# Side-chain edits in an antibody Fv against a DUF4783 domain-containing protein

Target, a DUF4783 domain-containing protein: MMRTFKMKDFLLLLLTISLFTFTGHTLQAQSDVTNGAKAALKSGNSRELAKYFNSSIELIVEAENVDMDKVSNAQAELILKTFFQKYPAKDFTYGHQGSSPEGLQYSTGTYQSANGSFLVYMVVKQFGGKYLIDRIDFRNQ

Starting Fv, numbered sequentially along each chain: VH: QVQLVQSGAEVKKPGASVKVSCKAFGYTFTDSNIHWVRQAPGQGLEWVGWINILFVLIRYAQKFQGRVTMTRDTSISTAYMELSRLRSDDTAVYYCARRRKGFRGILDSWGQGTMVTVSS VL: DIQMTQSPSSVSASVGDRVTIACQASQYNGNNLNWYQQRPGKAPQLLIYAASKLQSGVPSRFSGSGSGTDFTLTINSLQPEDFATYYCQQAYEGRLTFGGGTKLEIK

All structures and binding effects described here are computed predictions, not experimental measurements.

## Heavy-chain I58L + light-chain G94D

Heavy-chain I58L + light-chain G94D is predicted to reduce affinity sharply, so the starting design remains the baseline. Heavy-chain I58 only grazes target M68, while the backbone of light-chain G94 hydrogen-bonds to target D67. The variant cannot be placed reliably on the target. An aspartate beside D67 may be repelled, although the pairing leaves the cause uncertain.

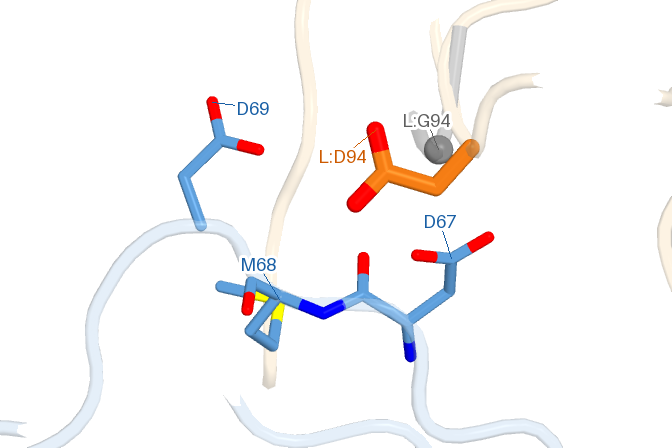
Light-chain G94D is overlaid on the baseline pose, with the old residue gray, the new one orange and target D67, M68 and D69 blue. In every panel, a dashed line is a polar contact in that particular model; the text goes by what most predictions agree on, which may be fewer bonds.

## Heavy-chain N52S + L57K

Heavy-chain N52S + L57K is expected to weaken binding greatly. In the baseline's CDR-H2, N52 hydrogen-bonds to the backbone of target E64 and N65, and L57 rests against target V66, M68 and Q75. No dependable pose emerges for the variant. Serine may be too short to reach the backbone, and lysine would bring a charge onto a largely nonpolar patch.

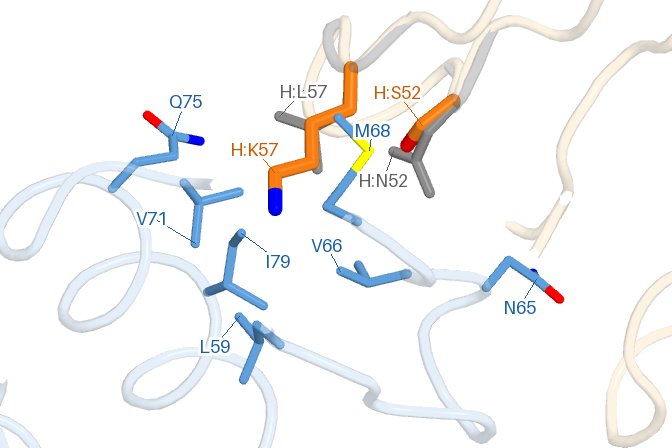
Heavy-chain N52S + L57K is overlaid on the baseline pose near target N65, V66, M68 and Q75.

## Heavy-chain G102R + light-chain G94P

If the binder acquires heavy-chain G102R + light-chain G94P, the complex is predicted to be less stable. Both glycines hydrogen-bond through their backbones, G102 to target N65 and N140 and G94 to target D67. The new geometry is uncertain, but arginine could crowd the close approach of CDR-H3, while proline restricts the backbone and removes its amide hydrogen.

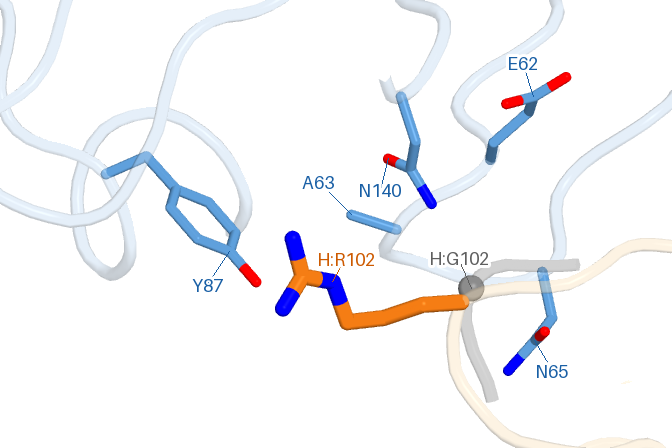
Heavy-chain G102R is overlaid on the baseline pose near target E62, A63, N65 and N140.

## Heavy-chain R59Y

Applied to the baseline, heavy-chain R59Y favors binding in the model and is carried forward. R59, in CDR-H2, lies against target M68 and forms a salt bridge with target D69. Tyrosine packs against both and hydrogen-bonds to D69, although heavy-chain N33 loses its packing against target N65. The ring's broader contact may outweigh the loss of the charge pair.

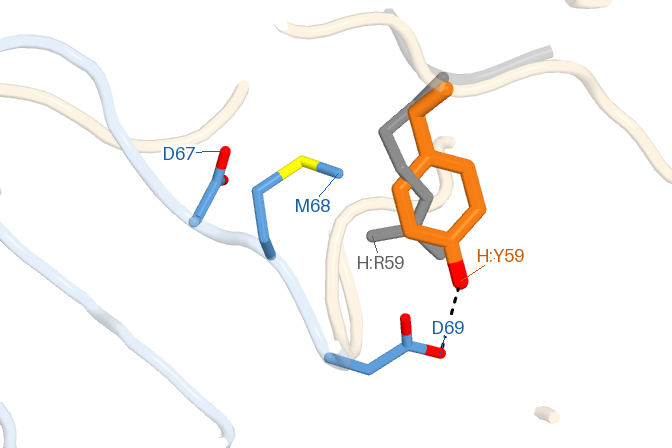
Heavy-chain R59Y is shown with target D67, M68 and D69.

## Heavy-chain R99S + K101R

The heavy-chain R99S + K101R substitutions greatly reduce predicted affinity. In the baseline's CDR-H3, R99 packs against target N65 and forms a salt bridge with target D67, while K101 sits near the like charge of target K86. The variant has no trustworthy pose. Serine presumably gives up the salt bridge, and arginine at 101 retains the potentially repulsive charge.

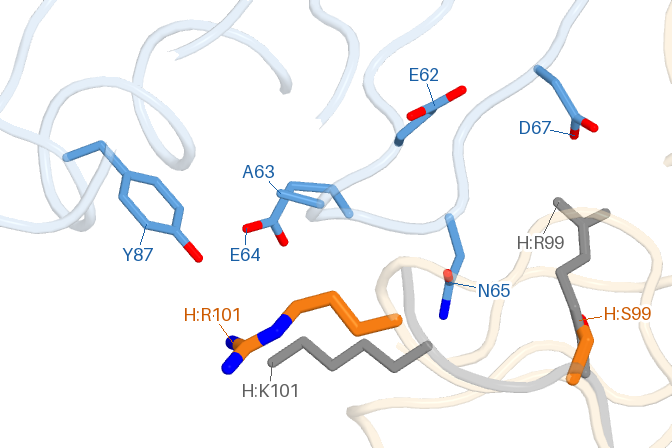
Heavy-chain R99S + K101R is overlaid on the baseline pose near target E62, A63, E64, N65 and D67.

## Heavy-chain F55L + R104H

The expectation is that heavy-chain F55L + R104H weakens binding severely. F55 lies across target E64, V66 and the helix residues I79 and T82. Heavy-chain R104 contacts target E62 and pairs with D67, though it also approaches the positive target R139. With no reliable structure for the variant, reduced packing and a lost salt bridge are both plausible causes.

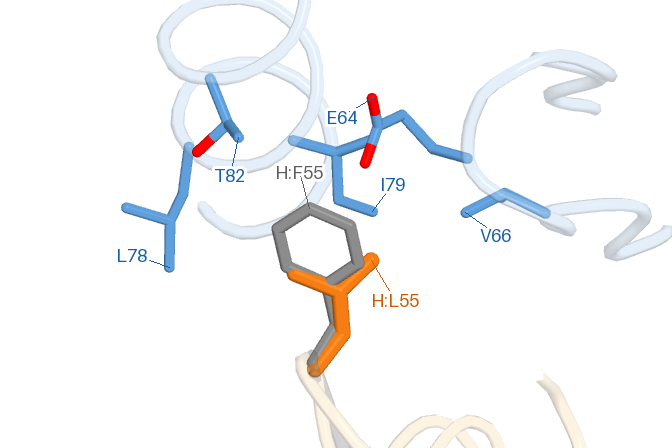
Heavy-chain F55L is overlaid on the baseline pose near target E64, V66, I79 and T82.

## Heavy-chain R104N + light-chain G94H

With heavy-chain R104N + light-chain G94H, the modelled complex is less stable. N104 keeps none of the arginine's contacts. Light-chain G94 only brushes target D67 in this baseline, whereas histidine hydrogen-bonds to that residue's backbone and side chain and packs along target D67, M68 and D69.

The binder also shifts. Heavy-chain F103 gains packing against target I60, E62 and N65, but heavy-chain W50 and Y59 lose theirs against target M68 and D69, respectively, and heavy-chain R99 loses its salt bridge. The new contacts apparently do not repay these losses.

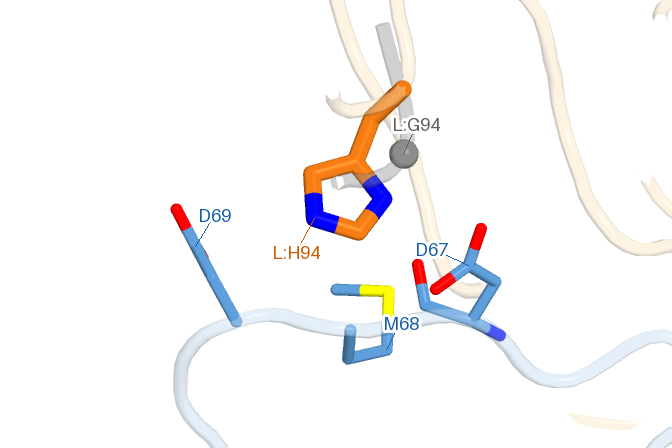
Light-chain G94H is shown with target D67, M68 and D69.

## Heavy-chain W50R

Applied to the baseline, heavy-chain W50R is predicted to disfavor binding strongly. The CDR-H2 tryptophan packs against target D67 and M68, whereas arginine offers only a hydrogen bond to the D67 backbone. Elsewhere, heavy-chain R104 loses its packing against target E62, and light-chain E93 approaches the like-charged target D69. Despite the acidic surroundings, a broad ring seems more useful here than a positive charge.

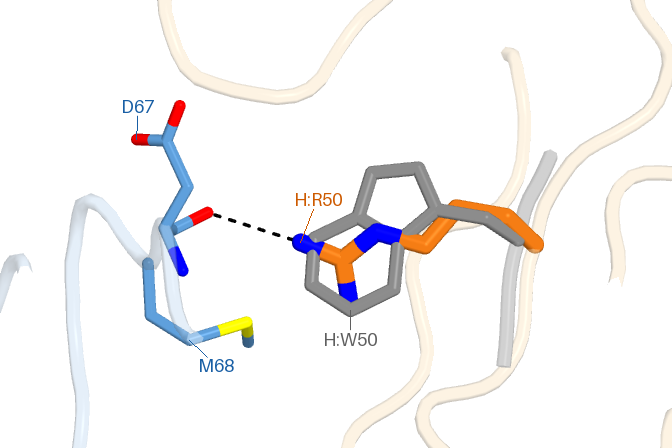
Heavy-chain W50R is shown with target D67 and M68.

## Heavy-chain N33Q + W50N

The heavy-chain N33Q + W50N substitutions sharply reduce computed affinity. N33, in CDR-H1, hydrogen-bonds to the backbone of target N65, and the longer glutamine may misplace that amide. The variant's position on the target is unresolved, but losing the tryptophan's packing against target D67 and M68 could be enough, as W50R suggests.

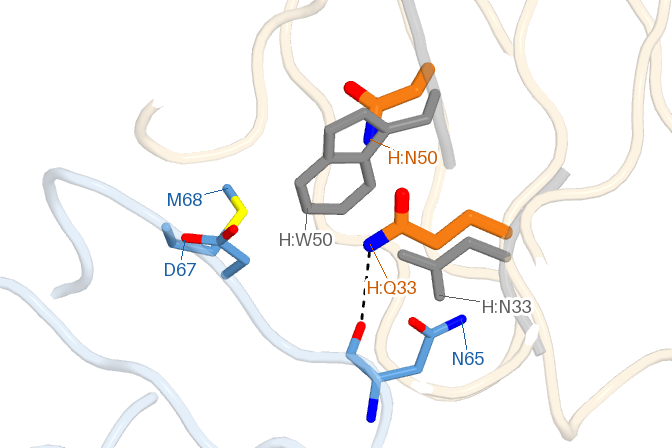
Heavy-chain N33Q + W50N is shown with target N65, D67 and M68.

## Heavy-chain K101Q + F103S

Heavy-chain K101Q + F103S is expected to strengthen binding, and both edits join R59Y in the baseline. Glutamine removes the positive charge near target K86 and hydrogen-bonds to the backbone of target A63. Position 103 only skims target N65, whether phenylalanine or serine. Trading repulsion for a hydrogen bond is an attractive explanation, but neither edit is tested alone.

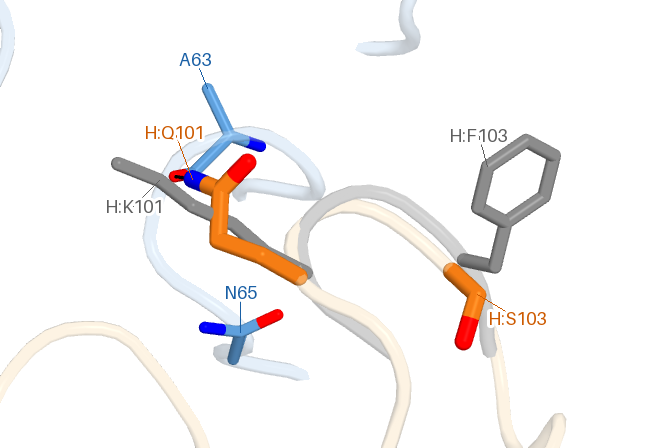
Heavy-chain K101Q + F103S is shown with target A63 and N65.

## Heavy-chain F55Y + R99N

Should the binder acquire heavy-chain F55Y + R99N, the complex is predicted to be less stable. Tyrosine preserves the packing against target E64, V66, I79 and T82 and adds a hydrogen bond to E64. Asparagine loses the salt bridge to target D67 and makes no lasting contact. That loss may dominate, although the added hydroxyl could carry a desolvation cost.

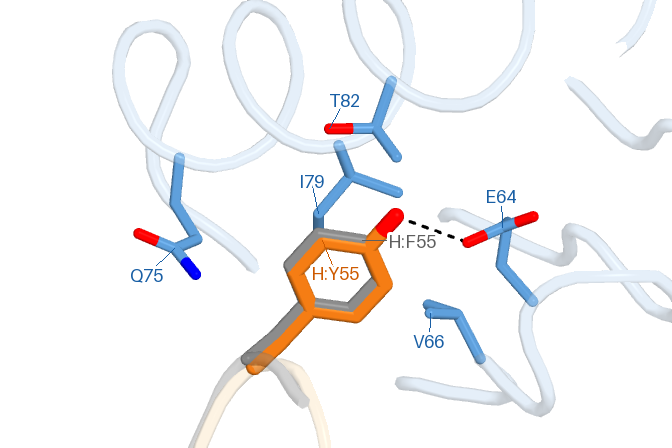
Heavy-chain F55Y is shown with target E64, V66, I79 and T82.

## Heavy-chain Y59K + light-chain N32Y

Applied to the baseline, heavy-chain Y59K + light-chain N32Y favors predicted binding, and both edits are kept. Lysine exchanges the tyrosine's contacts with target M68 and D69 for a hydrogen bond to the backbone of target D67. Light-chain position 32, in CDR-L1, has no persistent target contact before or after.

Light-chain G94 regains its backbone hydrogen bond to D67, and light-chain E93 no longer sits near the like-charged target E58. However, heavy-chain R99 and light-chain R95 lose salt bridges to target D67 and D69, respectively. These mixed changes do not reveal which edit helps.

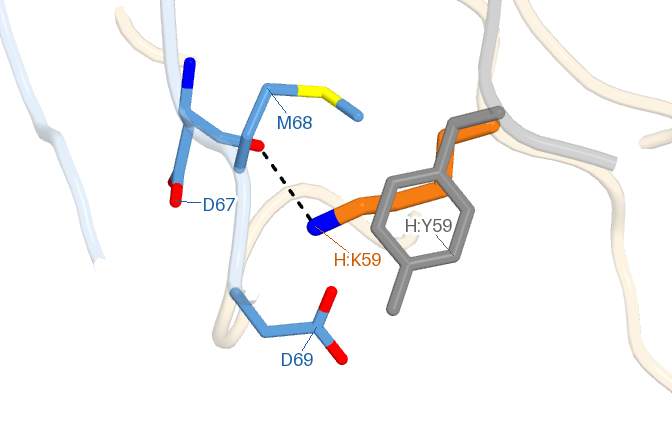
Heavy-chain Y59K is shown with target D67, M68 and D69.

## Heavy-chain I58Y

The heavy-chain I58Y substitution is roughly neutral for predicted affinity and is not kept. Either side chain makes only glancing contact with target M68, which suggests a peripheral position. Neighboring heavy-chain K59 gains salt bridges to target D67 and D69 without evident benefit.

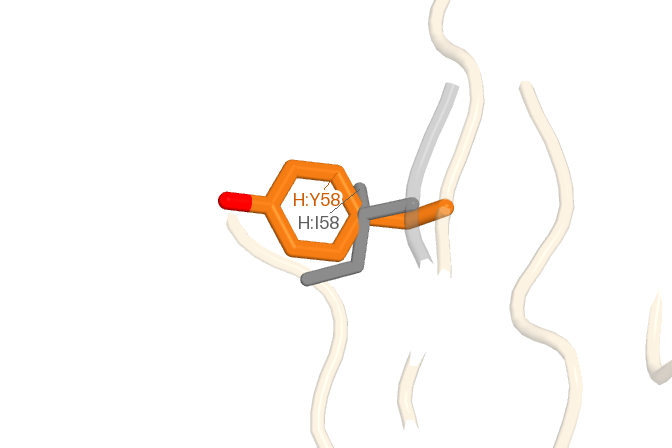
Heavy-chain I58Y is shown with no target residue close enough to draw.

## Heavy-chain S103I

Heavy-chain S103I is expected to weaken binding, so serine stays. Serine lightly touches target N65, and isoleucine makes no consistent contact, a difference that explains little. A small polar residue may better suit the conformation or solvent exposure of CDR-H3, which would also fit the earlier variant containing F103S.

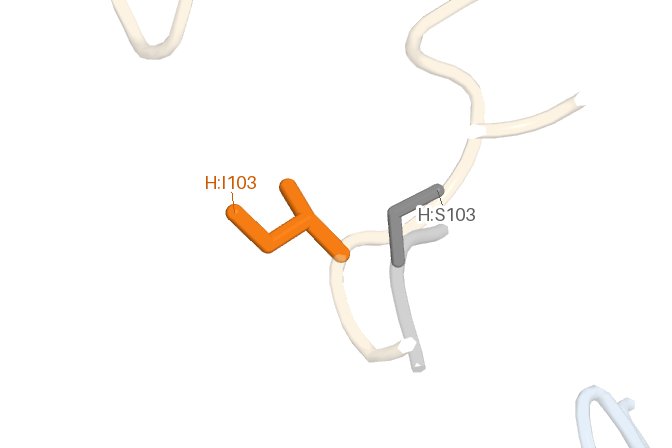
Heavy-chain S103I is shown with no target residue within drawing range.

## Heavy-chain F55T

With heavy-chain F55T, the modelled complex is much less stable, and no convincing pose is found. Threonine is probably too small to span target E64, V66, I79 and T82 as phenylalanine does. This single edit shows the importance of position 55 and suggests that F55L contributed to the earlier decline.

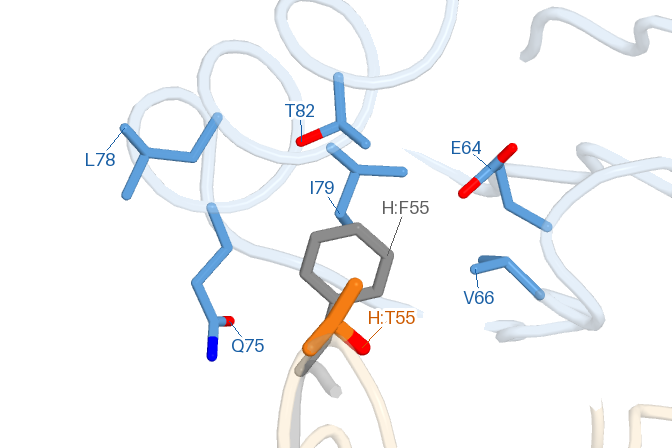
Heavy-chain F55T is shown with target E64, V66, I79 and T82.

## The resulting design and the target's preferences

The best design carries heavy-chain R59K + K101Q + F103S and light-chain N32Y. It is predicted to bind far better than the start, with a confidently modelled interface.

Its sequence: VH: QVQLVQSGAEVKKPGASVKVSCKAFGYTFTDSNIHWVRQAPGQGLEWVGWINILFVLIKYAQKFQGRVTMTRDTSISTAYMELSRLRSDDTAVYYCARRRQGSRGILDSWGQGTMVTVSS VL: DIQMTQSPSSVSASVGDRVTIACQASQYNGNYLNWYQQRPGKAPQLLIYAASKLQSGVPSRFSGSGSGTDFTLTINSLQPEDFATYYCQQAYEGRLTFGGGTKLEIK

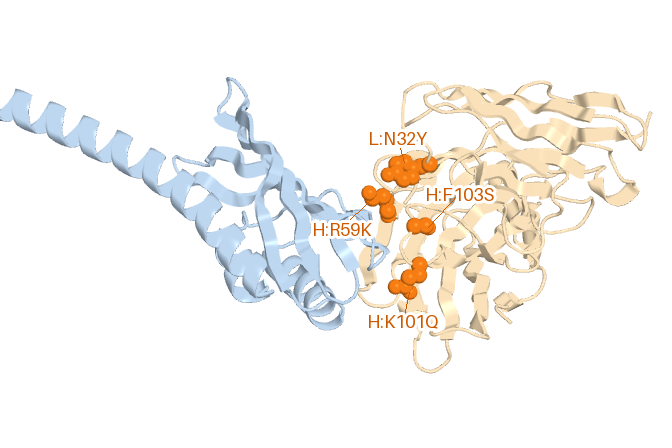
The final complex shows the target in pale blue and the binder in pale orange, with side chains that differ from the start as orange spheres.

The predictions favor a binder that hydrogen-bonds along the target's loop and strand from A63 to D67. Heavy-chain N33, N52, K59 and Q101 reach the target's backbone, while heavy-chain D31 and G102 and light-chain G94 bond through their own. Keeping the short amides and glycines appears preferable, although they are changed only in paired edits.

For packing, the predictions favor large aromatics at heavy-chain 50 and 55, with tryptophan against target D67 and M68 and phenylalanine between strand and helix. Nonpolar heavy-chain L57 probably supports them. Heavy-chain 59 accommodates tyrosine or lysine, and CDR-H3 fares best with a neutral polar residue at 101, a small one at 103, and arginines at 99 and 104, the latter pairing with target E62 in the final model.

The predictions argue against removing either aromatic ring or placing isoleucine at heavy-chain 103 and, more tentatively, against setting like charges beside target D67 or K86.